# Mutating a nanobody against an SDR family oxidoreductase

The site on this SDR family oxidoreductase from Actinomycetota mixes aromatic and methionine side chains with charged and polar groups, spread over loops and helices. A binder has to cover the greasy surfaces without stranding a charge or hydrogen-bonding group. The binder here is a 121-residue nanobody. All structures and binding effects below come from modelling, not from experiment.

Target: MILQNRFAGKVCIVTGAESGIGNATATRFAEEGAIVFGLGLDQTQGLSWQEDQQEKKRKVTFLKVDVSNQSEVKEAIEQIVKGQNRIDVLVNNAGVFDYHKIEDLTEDTWDRVMAVNVKSMYLTSKYCIPAMRPNGGAIINIASVHAFATMDSVPVYAASKGAVVALSRQMAIDYIQDGIRVNSVVVGGVNTAMSHKHASSLGKTLDELGFVQDPRVLGRTADPAEIAAGITYLASDDASFVVGSAFLIDGGLTANL

Starting nanobody: DVQLQESGGGSVQAGGSLTLSCTASGLIYRILQTGWYRQAPGKERELIATIARDDHTSYKDSVQGRFIITRDNTGDNTKSTVTLQMNRLKPEDTAVYYCNTIQEDYGRQTWGQGTRVTVSS

Folding the sequences together gives this model.
């Protein structure tokens, strides 16, 4: 791929940026010339990422933000707007997982998952949209194959990712006249940056650790960079006709019976 | 893939305490959630405590306030240890306790062999 500088001068915000898909996505935006703000909870990992990118002469800032907290989100977005006067891309990637049957699921856990996976996208969008409206832009909301095809004992996680798809569709309708495209990305099976670090500490590759599972699909989990490629496409001008999509990136997982 | 080793079981009088340990090795970075289950004689296995990757914990009502699940945050990338501190034990807590992990690989589960806890009245 020879795509370069697609985001030169663009202001991009990525939640959950200290690891996984969020980290790969934020890094890809920075590689392509963006001014990137990464939001997350792990300040140590976030600042390490910030330092690494800044050594490469990239415009990257990490902010410690609990995206389920309105005052923290508001404060962070206002700081960004004060400094940049615009926002061009918002990637809502922060999320948490849970495994409980519904009768074992506590109300506290339900509320936490819904707050991080769903309310956070409302909160970030609420404060970003006014700054996006003058120039247009893109919002990408990270959903999951679990919105459509799921496994046992993930009721709140599956519900939350279904809500993300529905919210994305509604926002797409509400903001297209402002030049803001909204799409969700339906993700299945991803290796994290921590997966690569662990494999390296054992002197092995991810393949050597046995990630290949099902010969009827790609039979591996994705690198976060493979998901980031799709996210940055959706955020780019090349996706100008992609609006309200649930964009599937799952290695064939849900196409197989 | 992920292998689990449980320890810490045994016999104790009512009102006593025990600590169970579950040490995961192998592909520990794939672990999304670790849980403790128990199975009393003649009963179905029940989930009693969980700890998620972000350290969020959840407890069944019957153990809430008495049992504490924690994760060792030493930064060792080769092993992960989760403990269950069981306080104010009652005879009805007598069971075989199982550690379980849920992993990124499509929710793959790994189970420990079980450790017996006996609480005498």
């Amino acid at each position: 791929m020879i795509l370069q500088n697609r985001f030169a001068g663009k202001v991009c915000i990525v939640t959950g940026a200290e690891s996984g898909i969020g980290n790969a996505t934020a890094t890809r935006f920075a590689e392509e010339g963006a001014i990137v703000f990464g939001l997350g909870l792990d300040q140590t990992q976030g600042l390490s990422w910030q330092e690494d990118q800044q050594e490469k002469k990239r415009k990257v800032t990490f902010l410690k933000v609990d995206v389920s907290n309105q005052s923290e989100v508001k404060e962070a977005i206002e700081q960004i707007v004060k400094g940049q006067n615009r926002i061009d891309v918002l990637v809502n990637n922060a999320g948490v997982f849970d495994y409980h049957k519904i009768e074992d699921l506590t109300e506290d856990t339900w509320d936490r998952v819904m707050a991080v996976n769903v309310k956070s996208m409302y909160l970030t969008s609420k404060y970003c949209i006014p700054a996006m409206r003058p120039n247009g832009g893109a919002i990408i909301n990270i959903a999951s194959v679990h919105a459509f095809a799921t496994m046992d004992s993930v009721p709140v996680y599956a519900a939350s990712k279904g809500a993300v798809v529905a919210l994305s569709r509604q926002m797409a309708i509400d903001y297209i006249q402002d030049g803001i495209r909204v799409n969700s990305v339906v993700v299945g099976g991803v290796n994290t940056a921590m997966s690569h670090k662990h494999a390296s500490s054992l002197g092995k590759t991810l393949d050597e650790l046995g990630f290949v599972q099902d010969p009827r699909v790609l039979g591996r989990t994705a690198d976060p960079a493979e998901i980031a490629a799709g996210i940055t496409y959706l955020a780019s001008d090349d996706a100008s006709f992609v609006v309200g999509s649930a964009f599937l990136i799952d290695g064939g997982l849900t196409a197989n019976l | 893939d992920v292998q689990l080793q449980e320890s810490g079981g045994g016999s104790v009088q009512a009102g006593g305490s025990l600590t169970l340990s579950c040490t995961a090795s192998g592909l520990i970075y794939r672990i999304l959630q670790t849980g403790w289950y128990r199975q009393a004689p003649g009963k179905e296995r029940e989930l009693i405590a969980t700890i998620a990757r972000d350290d969020h914990t959840s407890y069944k009502d019957s153990v809430q306030g008495r049992f504490i699940i924690t994760r060792d945050n030493t930064g060792d990338n080769t092993k992960s240890t989760v403990t269950l501190q069981m306080n104010r034990l009652k005879p009805e807590d007598t069971a075989v306790y199982y550690c379980n992990t849920i992993q990124e690989d499509y929710g793959r589960q790994t189970w420990g062999q079980g450790t017996r806890v006996t609480v005498s009245s």

Numbering is sequential along each chain and follows no antibody scheme. Mutations are always in the nanobody. Each variant is made from, and compared with, the reference, meaning the best design so far.

## L27I + D105E

L27I + D105E is predicted to be neutral. In CDR3, D105 has no steady contact, whereas the longer E105 reaches target F97 and Y157 and hydrogen-bonds to S144, Y157 and, through backbone, H146. However, the pose shifts. In CDR1, position 27 loses target L209, and Y29 loses target M194 and H198. Gains and losses may cancel, and the reference stays.

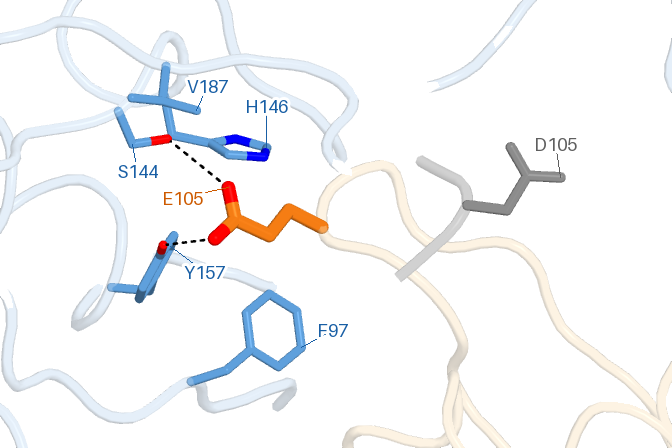
D105E near target F97, S144, H146 and Y157, with the old side chain in gray (overlaid on the new pose), the new one in orange and target residues in blue. Each close-up shows one of several predicted models, with close polar atoms joined by dashes; the text follows the consensus of the predictions, so the two can differ.

## R30N + T50S

Predicted affinity decreases sharply with R30N + T50S, and no reliable pose emerges. In the reference, R30 of CDR1 lies against target F211, while T50 of CDR2 touches and hydrogen-bonds to target H100. Both replacements are smaller, so lost packing is plausible at either position.

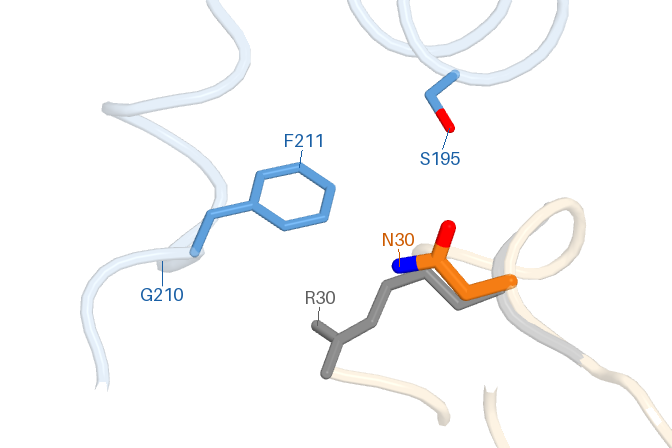
R30N, placed on the reference pose, near target S195, G210 and F211.

## I28D + Y29E

I28D + Y29E is expected to reduce affinity greatly. I28 has no stable partner, but Y29 rests on target M194, S195 and H198. The variant puts two neighbouring carboxylates into CDR1 and cannot be placed with confidence. Either mutation, or the pairing, could be responsible.

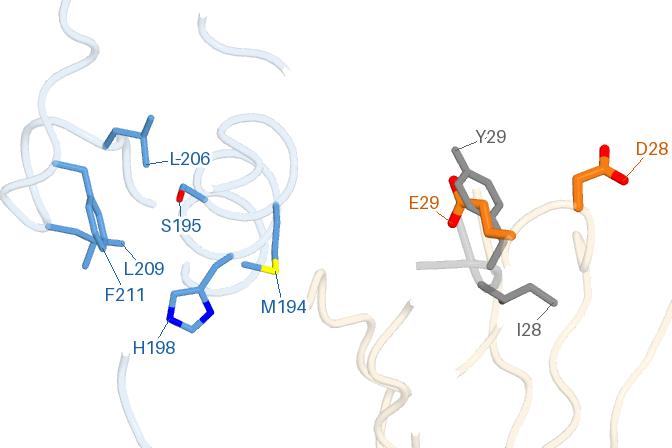
I28D + Y29E beside target M194, S195, H198 and F211.

## S58D

On its own, S58D is predicted to be strongly deleterious, leaving the binding mode uncertain. S58 in CDR2 only grazes target H100, T106 and T109. Aspartate may be too large for this gap, or may lose water there without finding a compensating charge.

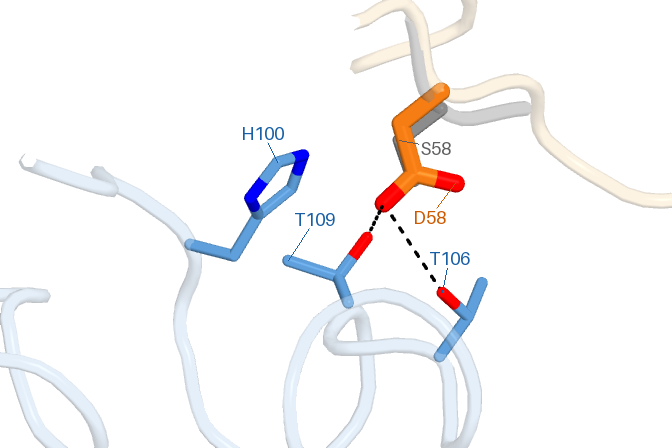
S58D next to target H100, T106 and T109.

## R30L + T50H + H56W + D105H

With R30L + T50H + H56W + D105H, predicted affinity decreases steeply and no dependable complex forms. The mutations replace R30 on target F211, T50 on target H100, H56 of CDR2 on target T109 and R112, and the unengaged D105. Histidine at 50 might crowd H100, but this variant cannot separate the four effects.

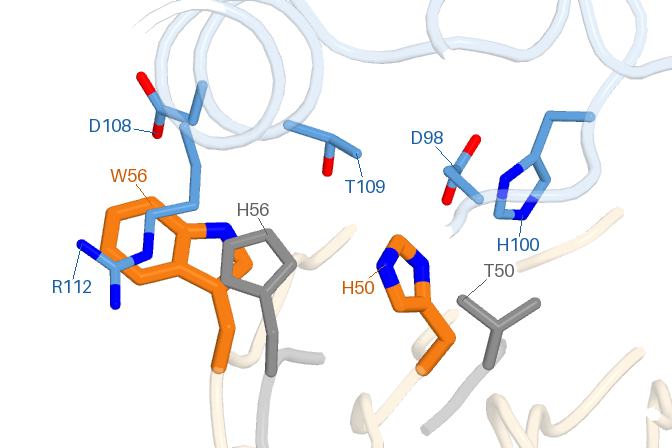
H56W and T50H with target D98, H100, D108, T109 and R112.

## D105F

D105F is expected to reduce affinity severely. The model finds no convincing pose, and because D105 has no steady contact to lose, the contacts do not explain why. Glutamate was tolerated here alongside L27I, so the loop may prefer a flexible acid to a ring.

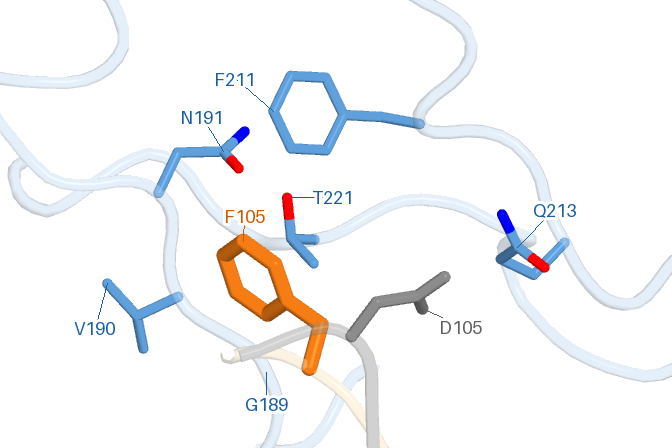
D105F, placed on the reference pose, near target G189, V190, N191 and F211.

## Y29F + G107F

Predicted affinity increases with Y29F + G107F. F29 keeps the tyrosine's contacts with target M194, S195 and H198. In CDR3, G107 only brushes target M151, whereas F107 nestles among F97, H146, M151 and Y157. Binder L27, Q33 and Y106 also gain target F211, F97 and D214, respectively. Filling an aromatic, hydrophobic recess is the likeliest explanation, although neither mutation is tested alone. This variant becomes the reference.

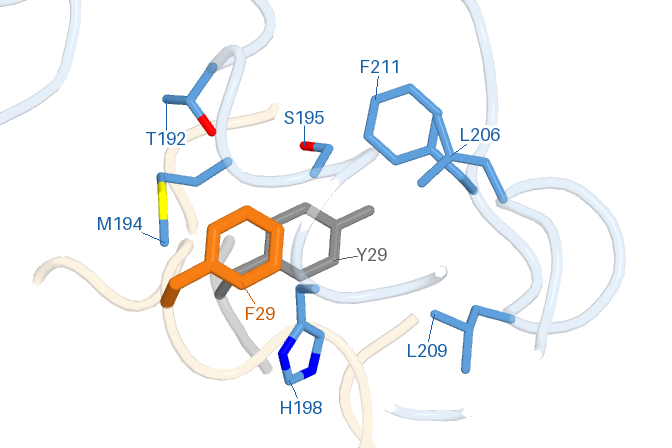
Y29F against target M194, S195, H198 and F211.

## L32S + F107W

L32S + F107W is predicted to be deleterious. S32 in CDR1 still touches target F97, but W107 keeps none of the phenylalanine's steady contacts. Binder F29 also loses target M194, and Y106 loses target L253. The indole may be too large for the recess, and serine's smaller nonpolar surface could add to the cost.

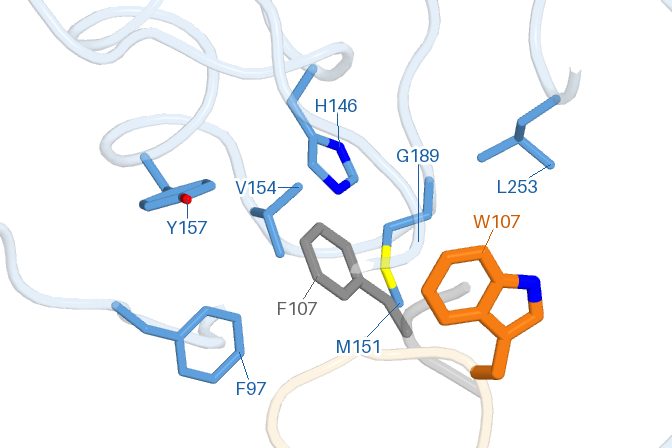
F107W with target F97, H146, M151, V154 and Y157.

## H56W

H56W alone is expected to enhance affinity. Both rings lie against target D108, T109 and R112 and hydrogen-bond to T109. Tryptophan presumably covers this helical face more fully while still offering a ring NH. Its earlier appearance in a poorly scoring combination shows how companions can mask a useful mutation. W56 is carried into the reference.

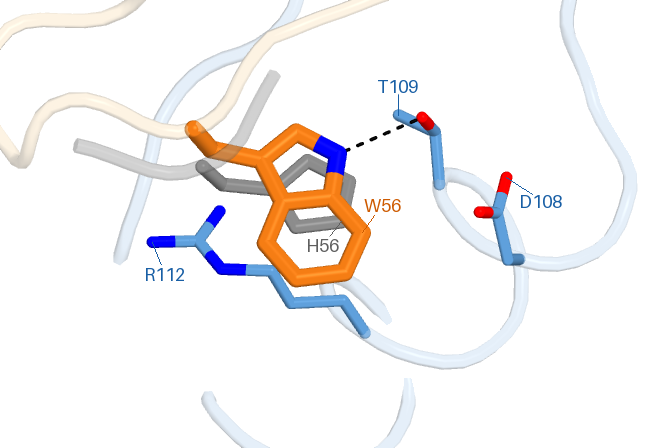
H56W against target D108, T109 and R112.

## T50Q

Predicted affinity decreases dramatically with T50Q, and the pose becomes unreliable. Glutamine can hydrogen-bond, but its longer side chain probably cannot reproduce threonine's close fit to target H100. The same idea of a precise fit could apply to the earlier serine and histidine variants.

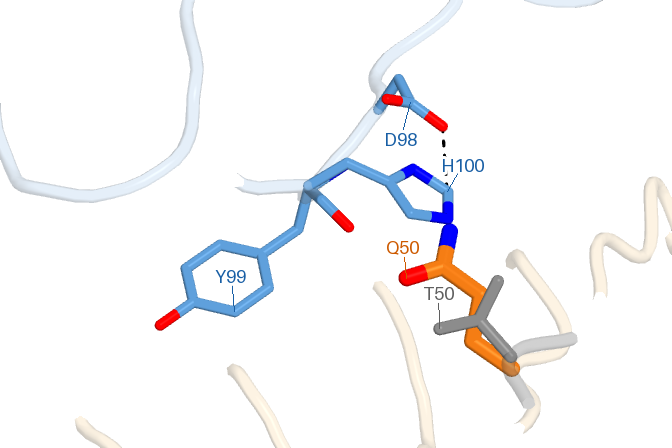
T50Q beside target D98, Y99 and H100.

## Q33L + W56D

Q33L + W56D is predicted to be highly deleterious, with no trustworthy pose. Q33 in CDR1 touches target F97 and Y99 and hydrogen-bonds to the Y99 backbone, which a leucine side chain cannot do. Aspartate at 56 gives up the ring and introduces negative charge near target D108, though R112 is also close. Either change could be costly.

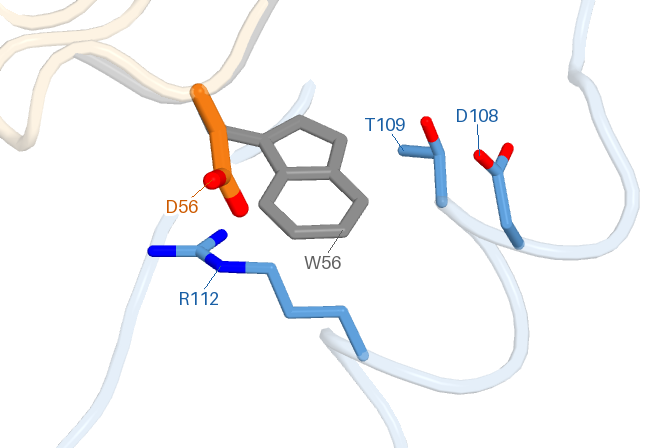
W56D, placed on the reference pose, near target D108, T109 and R112.

## L32P

L32P is expected to reduce affinity. Proline still meets target F97, so no lost partner accounts for the result. It may cover that ring less well than leucine, or constrain the CDR1 backbone unfavourably.

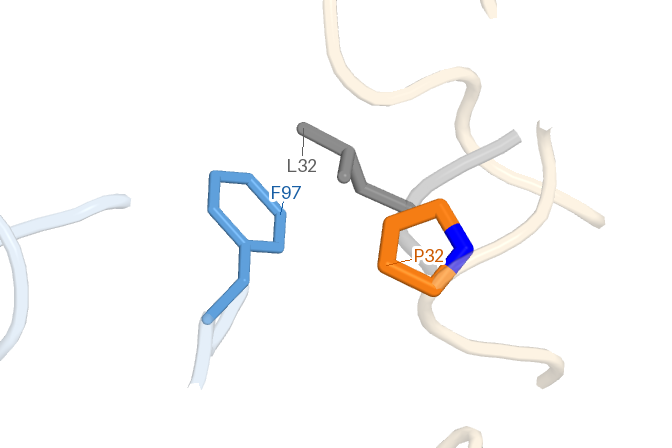
L32P next to target F97.

## L27D + Y59A + Y106K + F107Y

Predicted affinity decreases with L27D + Y59A + Y106K + F107Y. D27 gives up target L209 and F211, while position 59 in CDR2 remains marginal to target T106. Y106 of CDR3 lies against target G189, D214, T221 and L253, but K106 merely skims F211. Y107 retains target F97, H146 and M151 and loses V154 and Y157. The pose shifts, and the salt bridge from framework K60 to target D104 disappears. Reduced CDR3 packing is a plausible cause among several.

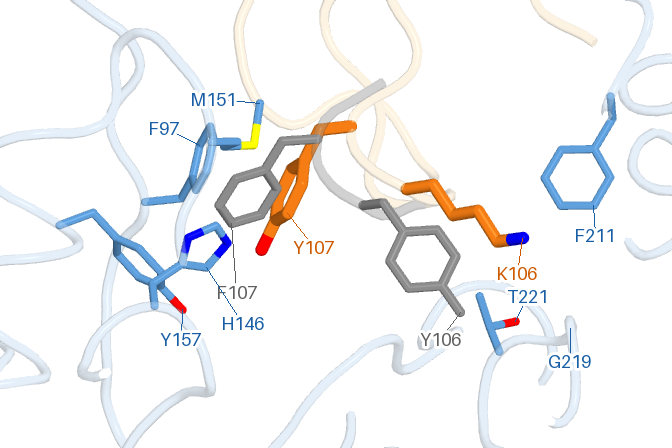
F107Y and Y106K with target F97, H146, M151, Y157, F211 and T221.

## G26R + F29D

G26R + F29D leaves predicted affinity about unchanged. In CDR1, R26 loses glycine's faint contact with target H198, and D29 loses the ring's contacts with target S195, H198 and F211. In the shifted pose, binder Y106 trades target L253 for V190. The ring at 29 thus appears dispensable here, and an acid at that position is unlikely to explain the I28D + Y29E result by itself. The reference is kept.

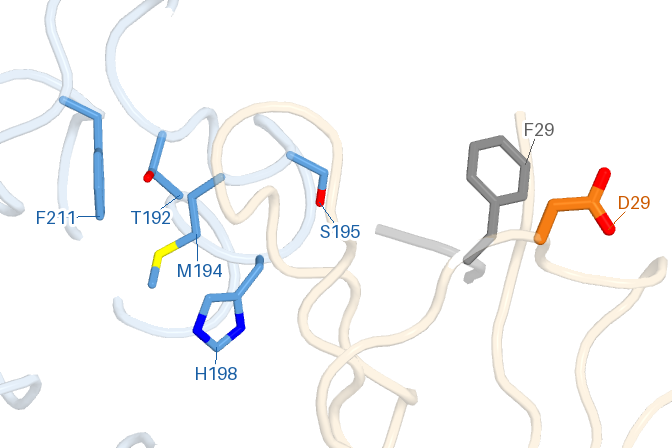
F29D near target M194, S195, H198 and F211.

## G26H + L27S + I28T + R30W

G26H + L27S + I28T + R30W is predicted to be beneficial. The pose shifts and CDR1 changes partners. H26 and S27 make no steady contact, giving up target H198, L209 and F211. T28 now touches target M194 and forms a backbone hydrogen bond with N191, while position 30 leaves target F211 to rest its new indole on T192 and A193. Closer engagement of this loop may outweigh the losses, but no single mutation can be credited. All four are kept.

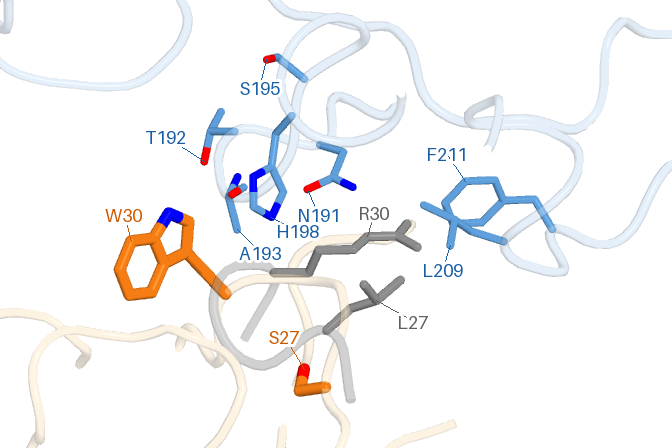
R30W and L27S with target N191, T192, A193, L209 and F211.

## What the predictions favor

The best design carries G26H + L27S + I28T + Y29F + R30W + H56W + G107F. Its predicted affinity is far above that of the start, and its modelled interface is moderately confident.

Final nanobody: DVQLQESGGGSVQAGGSLTLSCTASHSTFWILQTGWYRQAPGKERELIATIARDDWTSYKDSVQGRFIITRDNTGDNTKSTVTLQMNRLKPEDTAVYYCNTIQEDYFRQTWGQGTRVTVSS

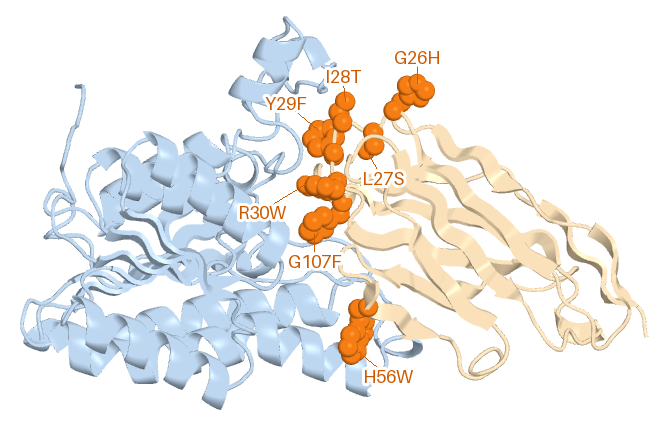
The final complex, with the target in pale blue, the nanobody in pale orange and side chains that differ from the start as orange spheres.

The predictions favor hydrophobic cover for target F97 and Y99, supplied by binder L32 and I102, with Q33 and Q109 hydrogen-bonding to Y99. Target H100 suits a compact threonine at binder position 50, with framework L47 alongside.

Aromatic side chains serve the surrounding patches. Binder F107 fills the recess of target F97, H146, M151 and Y157, Y106 covers target G189, T221 and L253, and W56 lies on target D108, T109 and R112. Binder K60 and D54 add salt bridges to target D104 and R112, respectively. Binder positions 26 to 30 are more adaptable, and in the best design T28, F29 and W30 join E104 along the target's N191–M194 stretch.

The clearest substitutions to avoid in the binder, each predicted to be deleterious alone, are S58D, D105F, T50Q and L32P. Larger or more polar rings at 107, and replacement of Q33 or Y106, also look unfavourable, though that evidence comes only from combined mutations.